Side-chain changes in a minibinder against an anti-sigma factor antagonist

The target is an anti-sigma factor antagonist from Eubacteriales.

Target sequence: MLELQTIVKGTDRMIELIGELDIATVDKFKTSVEEARQGATALILNMEKLSFVDSTGVGGLLNVIKSLKNDNIDVKIRNLSAEVYEVFDLLGLPMLLGREVFEQRE

Starting binder sequence: SRRLRIMERFLPGTFDRAERFVEDFLENADPDDPEDRREFVEKIASFLENASYAFAVYRALARQ

Every structure and every verdict on binding here is a computed prediction, not a measurement.

Problem 1. The starting binder is the first parent, meaning the best design so far. Does changing its Phe21 to Val favour binding or disfavour it?

Solution. It disfavours predicted binding, and the parent stays. On the binder's first helix, Val21 still meets target Ile23, as the ring did. Binder Phe47 now joins it there, but binder Lys43 loses its hydrogen bond to the Ile23 backbone and its salt bridge to target Asp27. The smaller side chain may unsettle these neighbouring interactions.

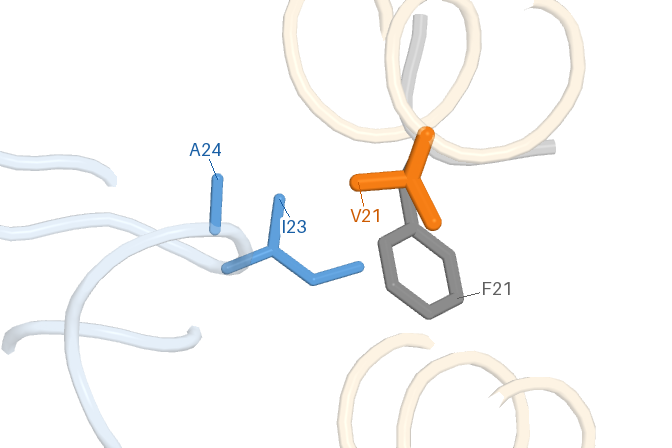
Phe21 to Val beside target Ile23 and Ala24, with the old side chain gray, the new one orange and target residues blue. Only one of the repeated predictions is pictured each time, with dashes for its possible hydrogen bonds; a bond that most other predictions lack is treated as absent in the text.

Problem 2. Could you tell me whether Leu61 to Trp improves the binder's affinity?

Solution. No, predicted affinity drops sharply, so Leu61 stays. This second-helix leucine only grazes target Leu90, whereas tryptophan rests against it, and binder Arg3 gains salt bridges to target Glu86 and Asp89. These added contacts do not explain the loss.

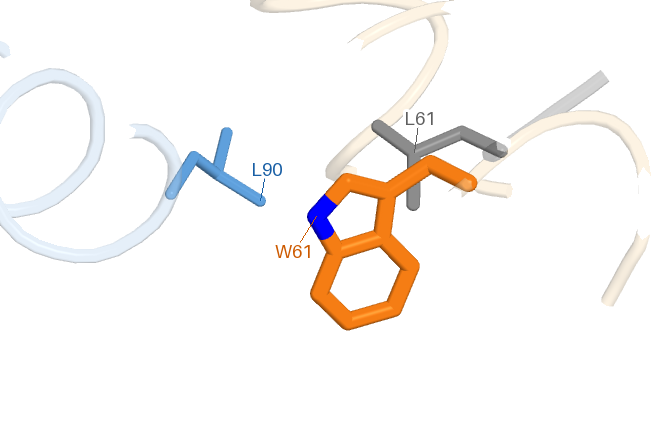
Leu61 to Trp beside target Leu90.

Problem 3. Do Phe10 to Thr and Phe21 to Trp together make a better or a worse binder?

Solution. A far worse one in the prediction, with no reliable placement on the target, so neither is kept. The parent's Phe10, on the first helix, lies among target Val53, Asp54, Ser55, Val87 and Leu91. Small, polar threonine probably cannot fill that largely hydrophobic site, though extra bulk beside target Ile23 could also be responsible.

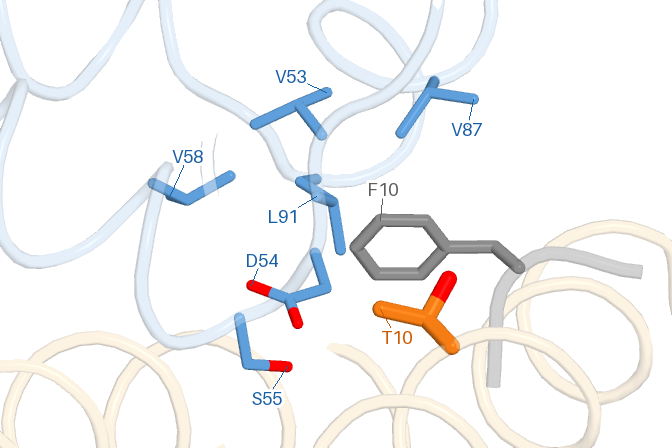
Phe10 to Thr among target Val53, Asp54, Ser55, Val58, Val87 and Leu91.

Problem 4. If the binder adopted Arg5 to Glu and Ala56 to Ser, would they be worth keeping?

Solution. Yes, predicted binding improves, and this design becomes the parent. Neither position 5 on the first helix nor position 56 on the second touches the target steadily, before or after. Contacts therefore leave the gain unexplained, and the trial cannot say which change produces it.

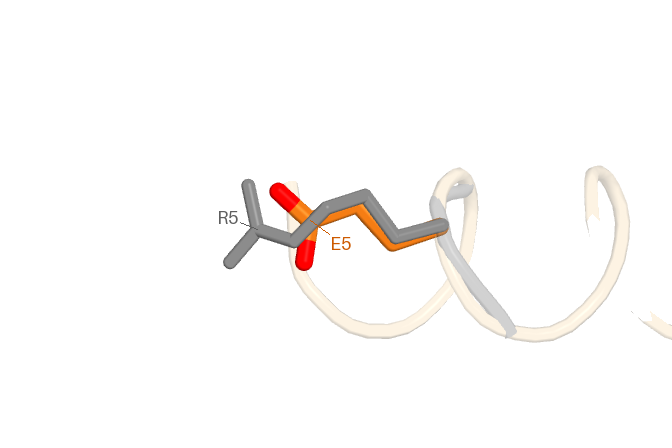
Arg5 to Glu, with no target residue near enough to draw.

Problem 5. Does binder Thr14 to Asp favour binding or disfavour it?

Solution. It strongly disfavours predicted binding and is dropped. Thr14, on the first helix, sits against target Ser55 and hydrogen-bonds to its backbone, while the variant cannot be placed with confidence. Aspartate lacks the donating hydroxyl and would bring negative charge near target Asp54, either of which could account for the loss.

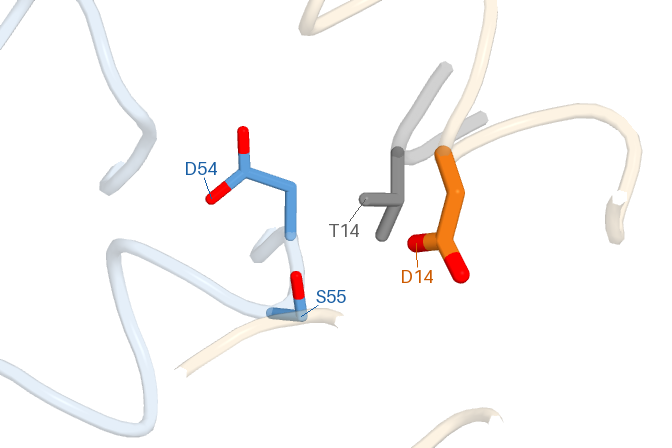
Thr14 to Asp, overlaid on the parent's pose, near target Asp54 and Ser55.

Problem 6. Can you say whether Arg17 to Tyr with Lys43 to Ser improves the binder's affinity?

Solution. No, modelled affinity falls steeply, the docking becomes uncertain, and the parent stands. Its first-helix Arg17 forms salt bridges with target Glu20 and Asp22 and leans on target Phe52. Its second-helix Lys43 engages target Asp27 and the Ile23 backbone. Removing both positive charges plausibly spoils the match to this acidic patch, although their separate shares are unknown.

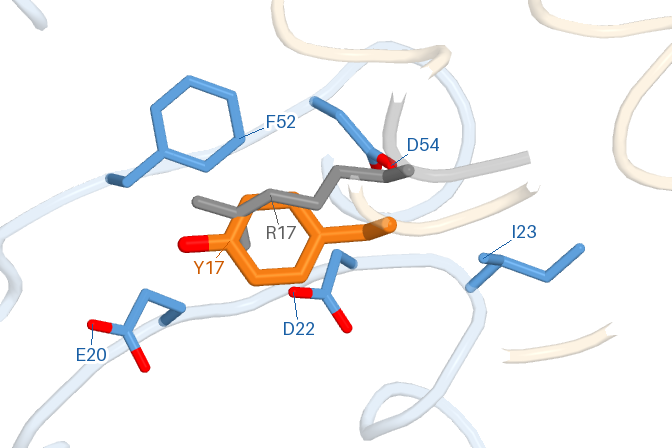
Arg17 to Tyr near target Glu20, Asp22, Ile23, Phe52 and Asp54.

Problem 7. Would you judge the binder better or worse with Asn50 to Tyr and Tyr53 to Trp?

Solution. Neither; predicted binding stays comparable, and the parent is retained. On the second helix, Tyr50 keeps asparagine's contacts with target Ser55 and Thr56, reaches target Gly59, and adds a backbone hydrogen bond with Ser55 and a hydrogen bond to target Asn63. Trp53 spreads across target Val58, Leu91 and Leu93 but gives up tyrosine's hydrogen bond to the Leu91 backbone. Gains and losses may cancel.

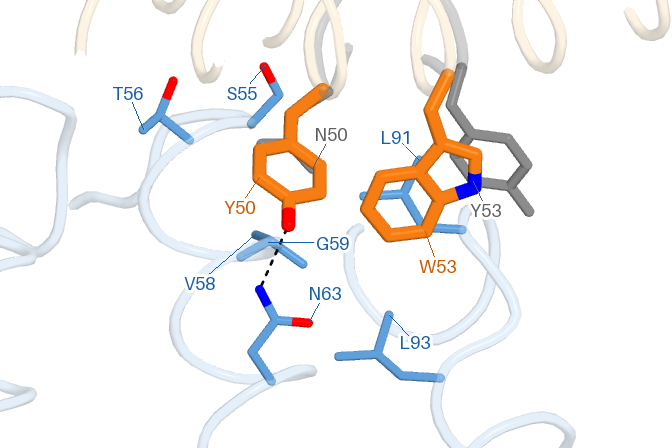
Asn50 to Tyr and Tyr53 to Trp with target Ser55, Thr56, Val58, Gly59, Asn63, Leu91 and Leu93.

Problem 8. Would Arg3 to Lys be worth keeping in the binder?

Solution. Not especially; computed binding barely changes, and Arg3 stays. Both side chains reach from the first helix to target Leu90, suggesting that either one's hydrocarbon stem can supply this contact.

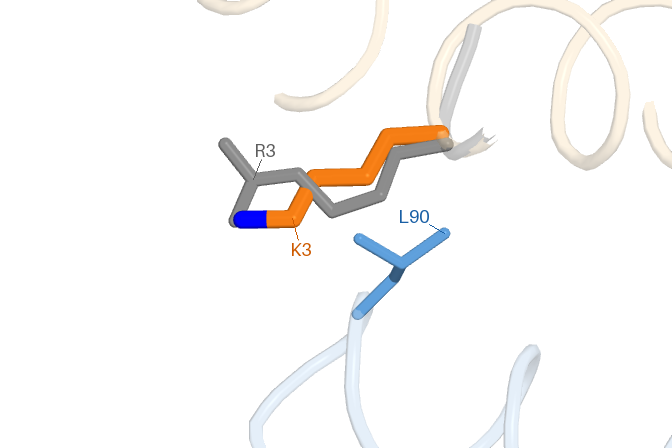
Arg3 to Lys beside target Leu90.

Problem 9. Do binder Arg3 to Phe and Phe47 to Gln favour binding or disfavour it?

Solution. They heavily disfavour it in the model, leaving no dependable bound arrangement, and both are discarded. In the parent, Arg3 touches target Leu90, while second-helix Phe47 only brushes target Ile23 and Thr56. Phe47 might help hold the binder's helices together, but this trial isolates neither change.

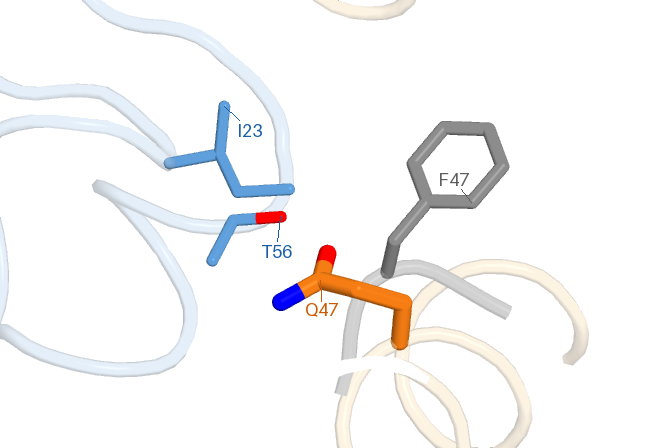
Phe47 to Gln, overlaid on the parent's pose, near target Ile23 and Thr56.

Problem 10. Could you tell me whether Ile6 to Val with Lys43 to Tyr raises the binder's affinity?

Solution. No, expected affinity drops greatly, and the parent stays. First-helix Val6 retains isoleucine's contacts with target Glu86 and Leu90. Tyr43 hydrogen-bonds to target Asp27, but lysine's salt bridge and its bond to the target Ile23 backbone disappear. Binder Thr14 also loses its close fit against target Ser55. The lost charge is a reasonable suspect, though the shorter valine may contribute.

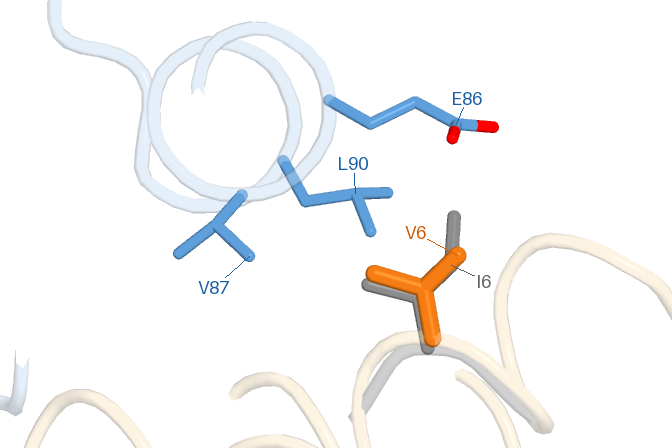
Ile6 to Val near target Glu86, Val87 and Leu90.

Problem 11. Do Phe10 to Leu and Tyr53 to Leu give a better or a worse binder?

Solution. A much worse one by prediction, with no trustworthy pose, so neither is carried forward. Both of the parent's rings touch target Leu91, and Tyr53 also hydrogen-bonds to its backbone. Leucine offers neither a broad, flat face nor a hydroxyl, so hydrophobicity alone seems insufficient at one or both positions.

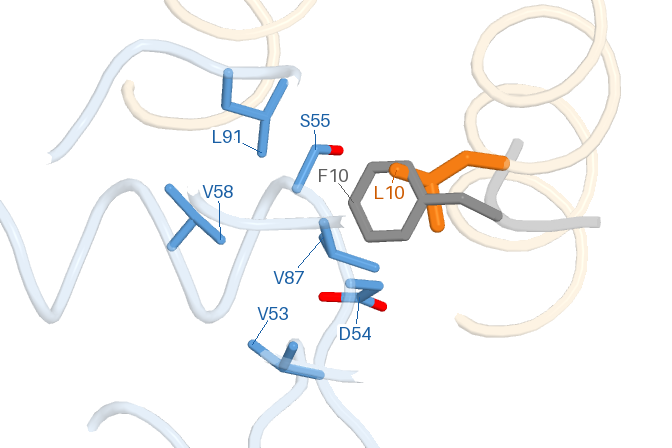
Phe10 to Leu among target Val53, Asp54, Ser55, Val58, Val87 and Leu91.

Problem 12. If the binder took on Phe55 to Leu, would it be worth keeping?

Solution. Yes, modelled binding improves, and Leu55 joins Glu5 and Ser56 in the new parent. Neither side chain at this second-helix position makes lasting contact with the target. The benefit could come from packing within the binder, but the contacts offer no explanation.

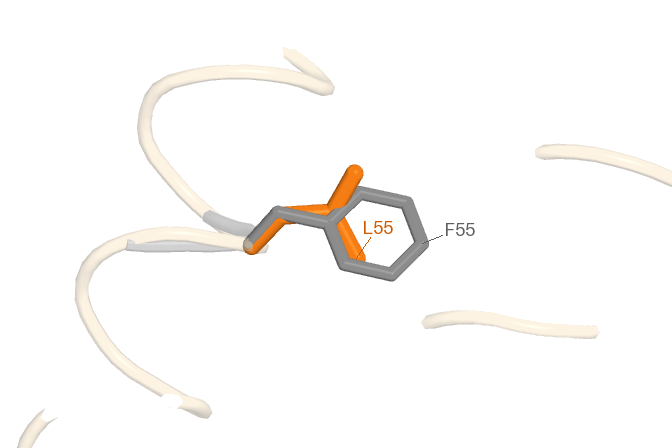
Phe55 to Leu, with no target residue close enough to show.

Problem 13. Does binder Ala54 to Ile favour binding or disfavour it?

Solution. It strongly disfavours predicted binding, and Ala54 stays. From the second helix, alanine just skims target Ser55 and Leu91. Isoleucine presses against both, while binder Phe10 loses contact with Leu91. The branched side chain appears to gain its own contacts by crowding a more valuable neighbour.

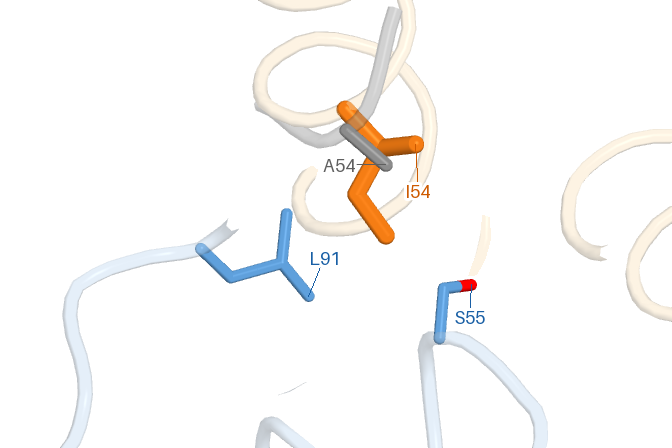
Ala54 to Ile beside target Ser55 and Leu91.

Problem 14. Can you say whether Asn50 to Asp improves the binder's affinity?

Solution. No, predicted affinity is steady, and Asn50 is retained. The similarly shaped aspartate meets the same target residues, Ser55 and Thr56. Together with trial 7, this suggests a position tolerant of both charge and bulk.

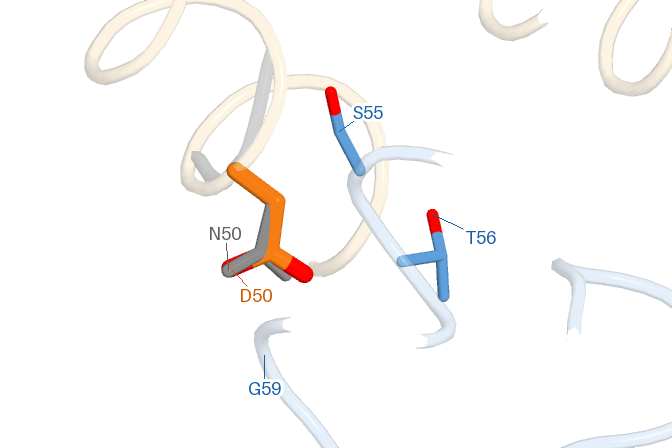
Asn50 to Asp near target Ser55, Thr56 and Gly59.

Problem 15. Does Ile6 to His turn the parent into a better or a worse binder?

Solution. A far worse one, as modelled, so Ile6 stays. Isoleucine lies against target Glu86, Val87 and Leu90. Histidine touches target Glu83 and Glu86 but leaves both hydrophobic residues, and binder Arg2 loses its salt bridge to Glu86. A polar ring seems poorly suited to covering this nonpolar patch.

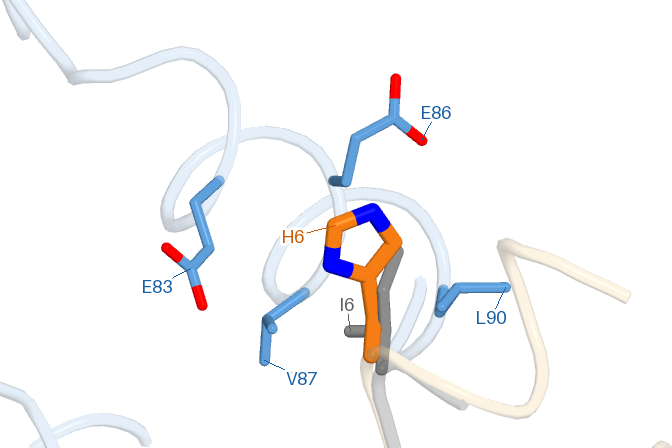
Ile6 to His near target Glu83, Glu86, Val87 and Leu90.

Problem 16. Would Arg3 to Lys together with Thr14 to Asp be worth keeping in the binder?

Solution. No, computed binding declines severely. The parent's contacts from Arg3 to target Leu90 and from Thr14 to target Ser55 give way to an uncertain pose. On the previous parent, Lys3 alone is neutral and Asp14 alone is very damaging, so aspartate is the likely cause.

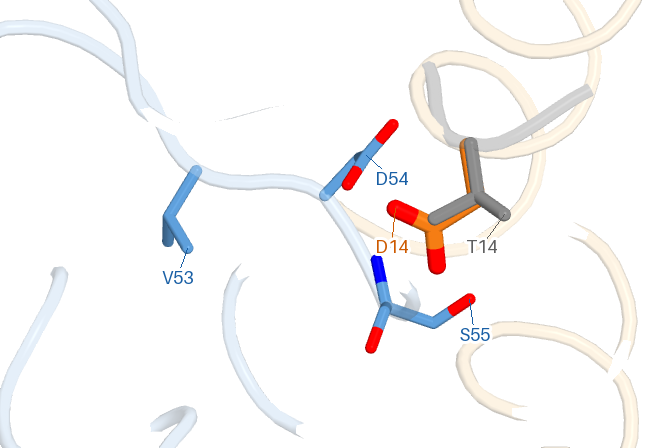
Thr14 to Asp, overlaid on the parent's pose, near target Val53, Asp54 and Ser55.

Problem 17. Do binder Arg9 to Lys and Phe10 to Leu favour binding or disfavour it?

Solution. They greatly disfavour predicted binding, yield no convincing complex, and are dropped. First-helix Arg9 pairs with target Glu83 in the starting design but has no steady partner in this parent, and lysine preserves its charge. Suspicion thus falls on removing the ring from among target Val53, Val87 and Leu91, although Phe10 is never changed alone.

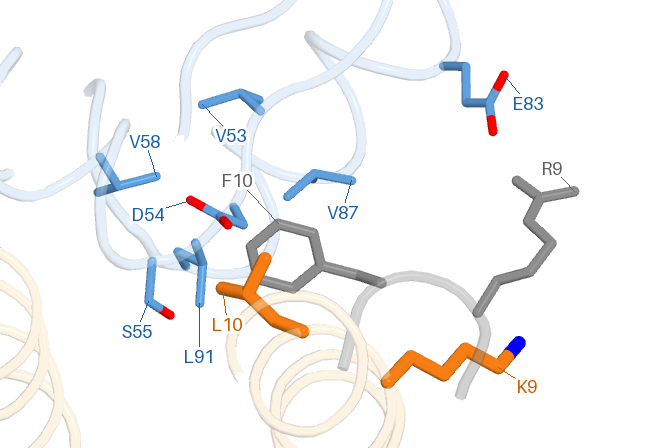
Arg9 to Lys and Phe10 to Leu near target Val53, Ser55, Glu83, Val87 and Leu91.

Problem 18. Could you tell me whether Thr14 to Ser with Arg17 to Leu improves the binder's affinity?

Solution. No, predicted affinity plunges, the binder's placement is unclear, and the parent stands. Serine keeps a hydroxyl that could bond to target Ser55 but lacks threonine's methyl group. Leucine cannot replace arginine's salt bridges to target Glu20 and Asp22. That looks the greater chemical loss, but the two changes are not separated.

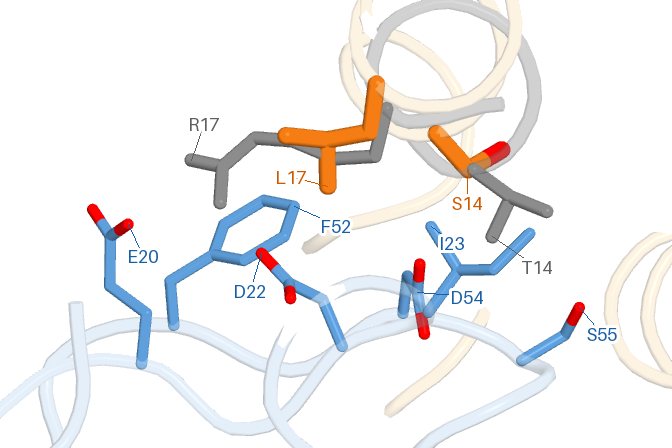
Thr14 to Ser and Arg17 to Leu, overlaid on the parent's pose, near target Glu20, Asp22, Phe52 and Ser55.

The best design overall comes from trial 12. It carries Arg5 to Glu, Phe55 to Leu and Ala56 to Ser, and is predicted to bind better than the starting binder.

Final binder sequence: SRRLEIMERFLPGTFDRAERFVEDFLENADPDDPEDRREFVEKIASFLENASYALSVYRALARQ

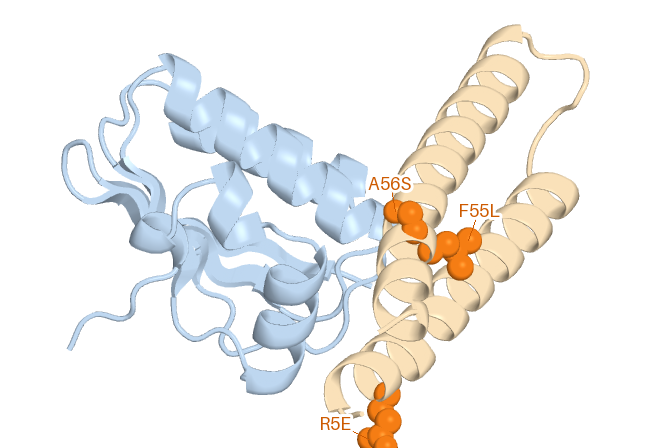
The whole final complex, with the target pale blue, the binder pale orange and the changed side chains as orange spheres.

Against this target, the predictions favour a hydrophobic centre supported by specific polar contacts. Binder Phe10 supplies an aromatic ring among target Val53, Val87 and Leu91, binder Ile6 an aliphatic group against target Val87 and Leu90, and binder Phe21 a large nonpolar face at target Ile23. They also favour a small, neutral hydrogen-bond donor, binder Thr14, at target Ser55, and positive charges at binder 17 and 43 facing target Glu20, Asp22 and Asp27. The evidence for binder positions 10, 17 and 43 comes from paired changes. An aromatic residue at binder 53 suits target Leu91, binder 50 is permissive, and binder 3 accepts arginine or lysine.

On the binder, the predictions discourage aspartate at 14, histidine at 6, valine at 21, and added bulk at 54 or 61, even where it creates contacts. Both predicted gains come from positions without steady target contact, which argues for preserving this interface while exploring the helices that support it.